The target, a putative pterin-4-alpha-carbinolamine dehydratase from Geodermatophilaceae: MGAAEVAAALAGLPAWQGDEHGISRSRRFPSMLAAAEAVVEIAAEADEMDHHPDVDLRYRTMHVGLTTHDVGGVTELDLRLAREIDRVLGEDQGPRALDRTDEQRTRARRPPAQPGSGA

The starting design, a 70-residue minibinder: MDLSFDERRFRLDDPSLRVDASPASGRSGWAFATLSRGGASDEELREVLRALARIADRNRINVDLRIIFD

Folding the sequences together gives this model.
Amino acid sequence: MGAAEVAAALAGLPAWQGDEHGISRSRRFPSMLAAAEAVVEIAAEADEMDHHPDVDLRYRTMHVGLTTHDVGGVTELDLRLAREIDRVLGEDQGPRALDRTDEQRTRARRPPAQPGSGA
Amino acid sequence: MDLSFDERRFRLDDPSLRVDASPASGRSGWAFATLSRGGASDEELREVLRALARIADRNRINVDLRIIFD
């Protein structure tokens, strides 16, 4: 998909951000157990579509990424799966609106390249 | 379903589902884990994730878990 098409689609997906190379969303859960339950529901939707997201759990924060590797970017399958994932996760937590991960990511998320690189 | 924690490693010996976690280099109290769901049922996946969450909480480990659906 071209950049303009993905940008237009993201206007209808307020919980998601990204560009033509990939889109992602996050959700913070009250516990790692709650996040785990959501993983199972996402897996069921992905299995039905035969198209699976990248999922990372950082303690109780879920990060979901979508791209189609065969194409090297976002496709209609990614956008369809994004809508299904929104049905599972709810649409009321955008990574940009309430729980910006930039501050949390700077403090907690970043995988270290070197010991002591947290500065 | 058997998960073990050994030197901050999580291991699961189940033919339909694999978990491997090890300490994150350079980050105290963190582990990186990979869970590969092969033919595991939704219930098995749920049980493994619950067990991993308990082990992480009990040992005060923050886990970055990558989930592979293959």

The site spans a target helix (Met32 to Asp47), a strand (Val55 to Arg58) and nearby loops. The binder lays its first helix against the target helix, while its fourth strand pairs with the target strand through backbone hydrogen bonds. All structures and outcomes here are computed predictions, with no binding measured. Each variant applies swaps to the template, the best binder so far.

## Variant 1

Arg50Ala + Val63Arg + Asp64Lys is predicted to impair binding. The model cannot place this variant reliably. In the template, Arg50 forms a salt bridge with target Glu37, and Asp64 with target Arg109. Removing both while adding positive charge near the target's arginines may be the cost.

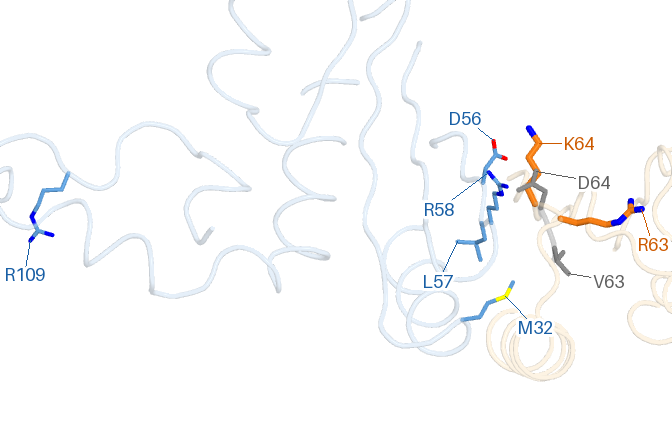
Asp64Lys and Val63Arg near target Met32, Arg58 and Arg109, with old side chains gray, new ones orange and target residues blue. Here and below, any dashes link polar atoms that lie close in one sampled model; the text counts only contacts that most of the models share.

## Variant 2

Leu49Ala + Asp57Ser + Leu65Tyr is predicted to impair binding severely, leaving no dependable pose. Binder Leu49 lies against target Ala36 and Val39, and Leu65 against target Leu57; binder Asp57 has no lasting contact. Alanine may leave a gap, and tyrosine may crowd the paired strands.

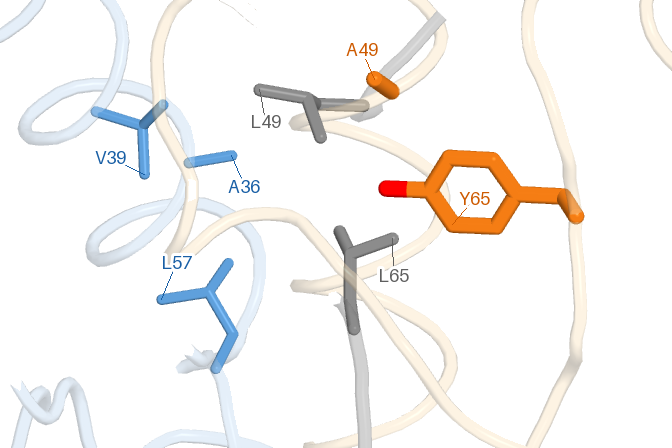
Leu65Tyr and Leu49Ala, overlaid on the template's pose, with target Ala36, Val39 and Leu57.

## Variant 3

With Arg46Leu + Leu65Trp + Ile67Trp, predicted binding is greatly impaired. The pose becomes uncertain. Leucine cannot keep Arg46's salt bridge to target Glu37, and the tryptophans may be too large where Leu65 and Ile67 meet target Val39, Val55 and Leu57.

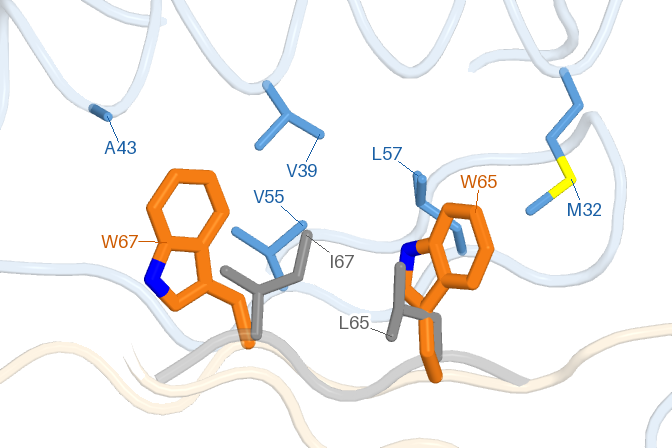
Ile67Trp and Leu65Trp, overlaid on the template's pose, with target Val39, Val55 and Leu57.

## Variant 4

Ala53Val is predicted to improve binding. On the binder helix, alanine touches only target Met32, whereas valine also reaches Leu33. The added methyl groups probably fill spare hydrophobic space. This variant becomes the template.

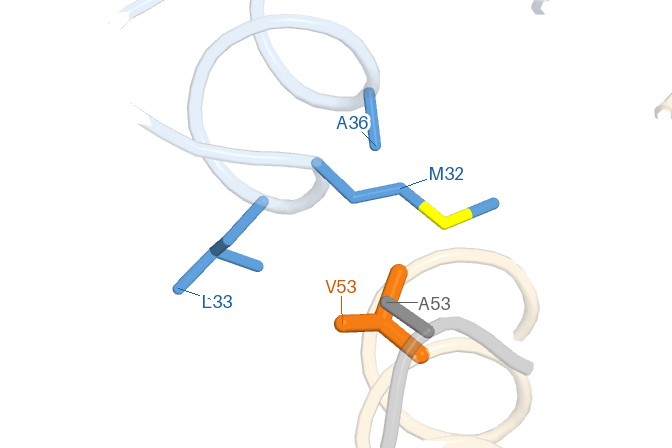
Ala53Val beside target Met32, Leu33 and Ala36.

## Variant 5

Leu45Tyr is predicted to impair binding sharply. Leucine rests on target Val40 between the helices, and with tyrosine no reliable pose emerges. A rigid aromatic ring seems a poor fit here.

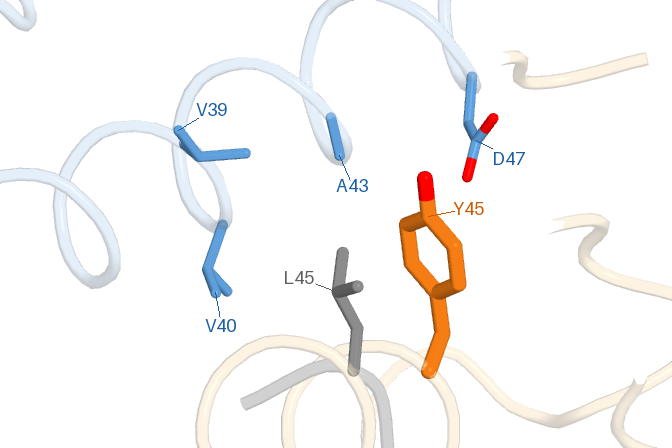
Leu45Tyr beside target Val39, Val40, Ala43 and Asp47.

## Variant 6

Leu49Val + Arg50Phe + Arg66Gln is predicted to impair binding heavily. Again the placement is uncertain. The swaps shorten the side chain facing target Ala36 and Val39 and remove salt bridges to target Glu37 and Asp56. Any of these could be responsible.

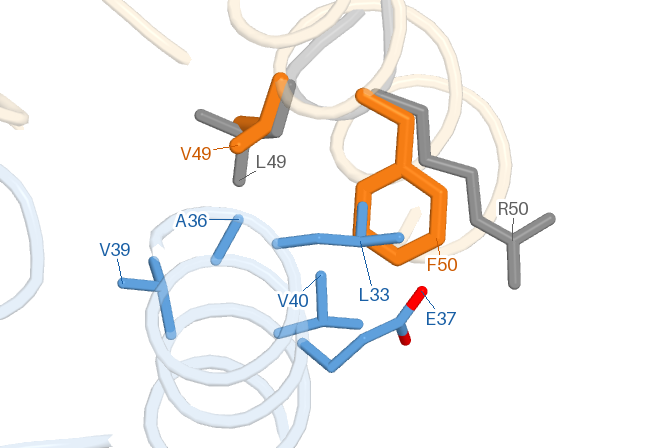
Arg50Phe and Leu49Val, overlaid on the template's pose, with target Leu33, Ala36, Glu37 and Val39.

## Variant 7

Val63Leu leaves predicted binding about the same. Both residues touch target Met32 and form a backbone hydrogen bond with target Tyr59, so the longer side chain adds no new partner. The template keeps valine.

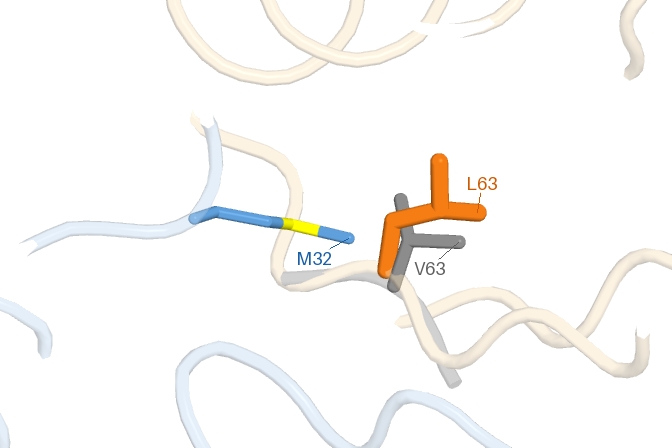
Val63Leu beside target Met32, with the old binder overlaid on the new pose.

## Variant 8

Leu45Ala + Leu49Ala + Phe69Ala + Asp70Ser is predicted to impair binding drastically, with no trustworthy pose. Asp70 has no regular partner, but the leucines cover target Ala36, Val39 and Val40, and Phe69 meets target Ala43, His52, Pro53 and Val55. The alanines probably strip away too much hydrophobic surface.

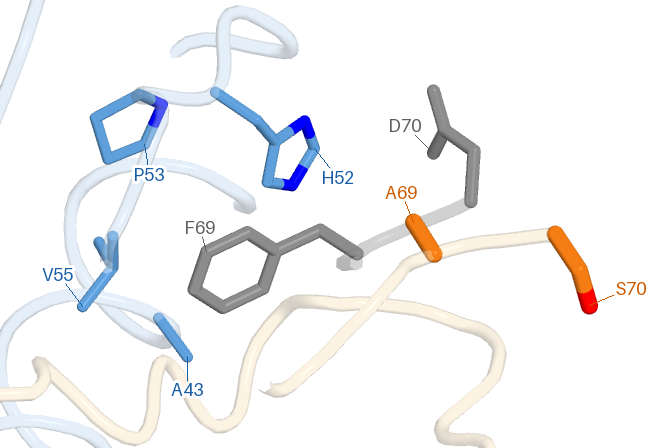
Phe69Ala and Asp70Ser, overlaid on the template's pose, with target Ala43, His52, Pro53 and Val55.

## Variant 9

Leu49Met + Asn62Arg + Leu65Thr is predicted to improve binding. Met49 retains target Ala36 and Val39, and Thr65, a residue well suited to strands, keeps the contact and backbone bond with target Leu57. Arg62 lies against target Tyr59, which asparagine only grazed. Binder Asp64 gains a hydrogen bond to that tyrosine's backbone, while binder Asp42 leaves target Val40. No swap can be credited alone, and all enter the template.

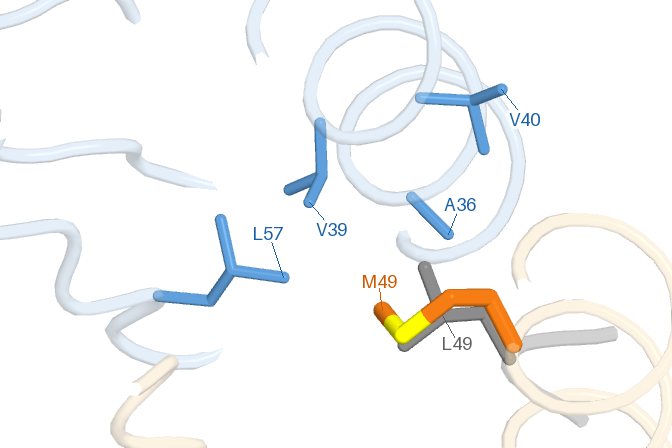
Leu49Met among target Ala36, Val39, Val40 and Leu57.

## Variant 10

Asp42Leu is predicted to improve binding. The aspartate touches target Ala44 but sits near the like charge of target Asp47. Leucine covers both Ala43 and Ala44, so the gain plausibly combines less repulsion with more nonpolar contact. The swap is carried forward.

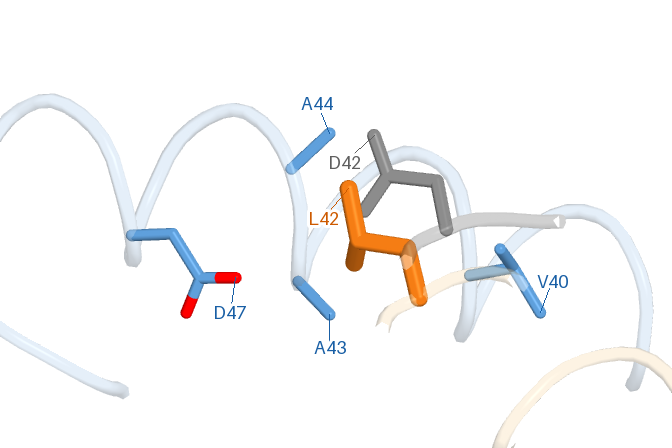
Asp42Leu beside target Val40, Ala43, Ala44 and Asp47.

## Variant 11

For Met49Phe + Val53Tyr + Asp64Trp + Asp70Gln, the prediction is improved binding. Phe49 adds target Val40 to its partners, and Tyr53 adds target Ala36 and Leu57. Trp64 gives up the hydrogen bond to target Tyr59, but stays against Arg58 and reaches the loop residues Arg110, Pro111 and Pro112. Gln70, like the aspartate, makes no lasting contact.

Binder Arg46 also settles against target Glu37, while Phe69 loses target Val55. The aromatic rings probably bury more surface, though their shares cannot be separated. This is the new template.

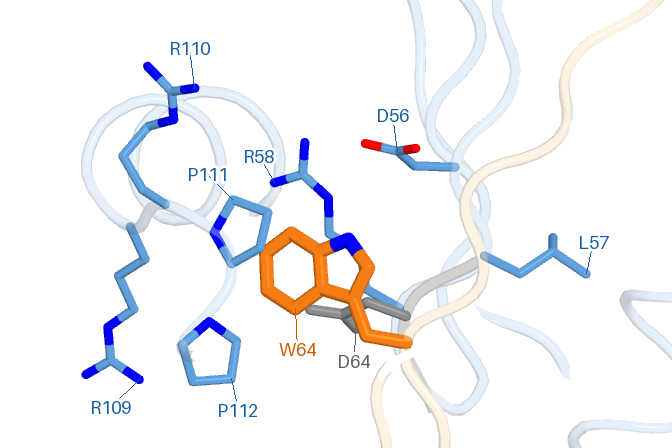
Asp64Trp beside target Arg58 and the loop from Arg109 to Pro112.

## Variant 12

Arg37Tyr + Arg46Ser + Val63Ile + Trp64Ala is predicted to impair binding. Binder Tyr37 replaces a salt bridge to target Asp47 with a hydrogen bond. Ser46 keeps target Val40 but loses Glu37, and Ala64 loses the proline loop, only brushing target Leu57 and Arg58. Ile63 keeps valine's contacts. A regained salt bridge from binder Arg66 to target Asp56 apparently cannot compensate.

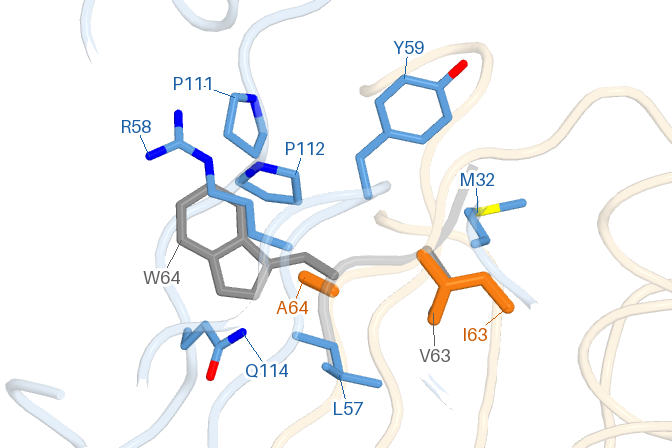
Trp64Ala and Val63Ile with target Met32, Arg58, Tyr59, Pro111 and Pro112.

## Variant 13

Leu45Phe is predicted to impair binding severely. Yet the ring reaches target Val39 and Ala43 as well as Val40, binder Asp57 meets target Leu33, and Phe69 regains target Val55. Meanwhile, binder Arg46 loses its salt bridge to target Glu37, and Phe49 loses target Val40. As with tyrosine, the ring may disturb how the helices fit, so touching more residues need not help.

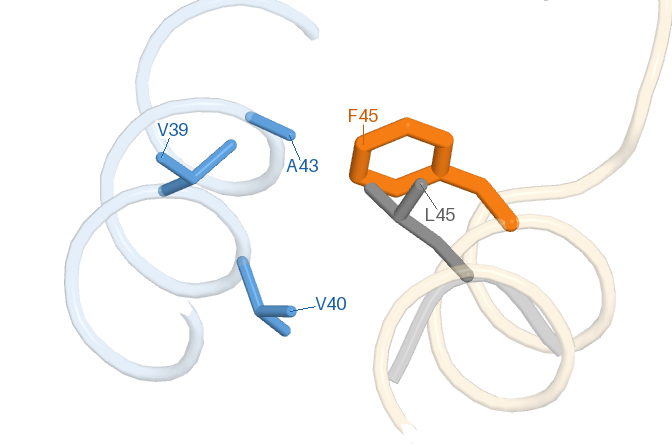
Leu45Phe against target Val39, Val40 and Ala43.

## Variant 14

Ile67Leu is predicted to impair binding greatly. The backbone bond to target Val55 survives, but the side-chain contacts with target Val39, Val55 and Leu57 disappear. Binder Phe49 also trades target Val40 for Leu57. These residues are isomers, which suggests that shape matters: isoleucine branches next to the backbone and favors strands.

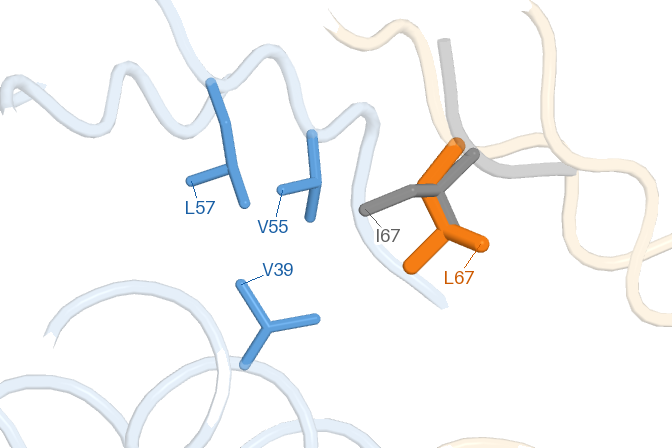
Ile67Leu with target Val39, Val55 and Leu57.

## Variant 15

Glu7Gly + Ile68Phe + Phe69Leu is predicted to impair binding. Binder positions 7 and 68 have no consistent target contact before or after. Leu69 keeps target Ala43, His52 and Pro53 and adds Val39, while binder Trp64 loses target Pro112. These modest shifts do not clearly explain the result.

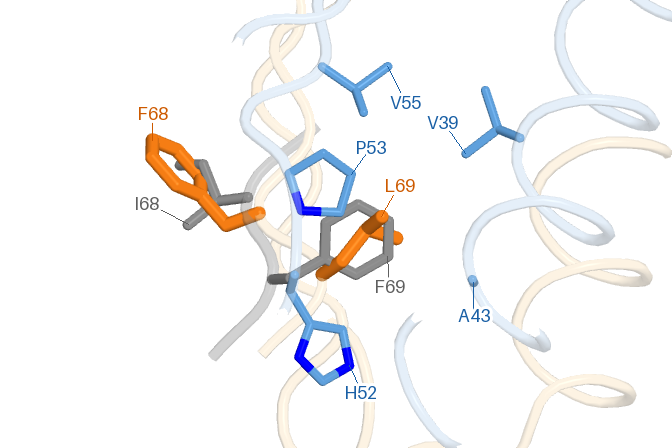
Phe69Leu and Ile68Phe near target Val39, Ala43, His52 and Pro53.

## Variant 16

Arg46Trp + Thr65Arg + Ile67Lys + Phe69Thr is predicted to impair binding drastically. The model finds no dependable placement. The swaps remove Arg46's bridge to target Glu37, shrink the side chain facing target His52 and Pro53, and put charges along the pairing strand. Lysine probably suits the hydrophobic patch at target Val39, Val55 and Leu57 poorly.

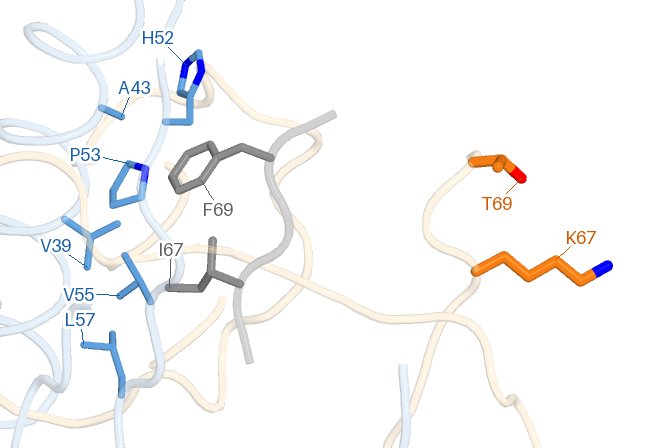
Ile67Lys and Phe69Thr, overlaid on the template's pose, with target Val39, His52, Pro53, Val55 and Leu57.

## What this target wants

The best design is variant 11: MDLSFDERRFRLDDPSLRVDASPASGRSGWAFATLSRGGASLEELREVFRALYRIADRNRIRVWTRIIFQ

Relative to the start, it carries Asp42Leu + Leu49Phe + Ala53Tyr + Asn62Arg + Asp64Trp + Leu65Thr + Asp70Gln. Its predicted binding is greatly improved, and its interface is modelled with confidence.

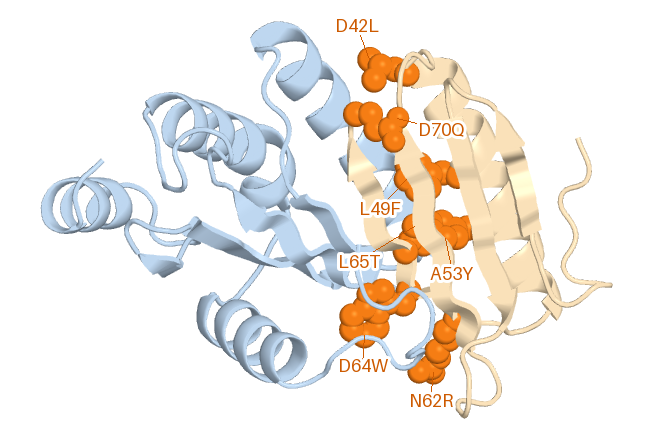
The final complex, with the target pale blue, the binder pale orange and side chains that differ from the start as orange spheres.

On the binder helix, the predictions favor leucine at 42, near target Asp47, and leucine at 45, against target Val40. Position 53 rewards more hydrophobic bulk than alanine, and the best design has aromatic rings at both 49 and 53. Keeping arginines at 46 and 50 for target Glu37, and at 37 for target Asp47, also appears favorable, although none is tested alone.

On the binder strand, the predictions favor backbone pairing through 63, 65 and 67, with valine or leucine at 63 and specifically isoleucine at 67. With support only from combined swaps, they also favor arginine at 62 against target Tyr59, tryptophan at 64 toward the proline loop, a compact threonine at 65 and phenylalanine at 69.

The clearest things to avoid, by these predictions, are an aromatic ring at 45, leucine at 67 and aspartate at 42. Small side chains at 49 or 69, and bulky or charged ones at 65 or 67, also look risky.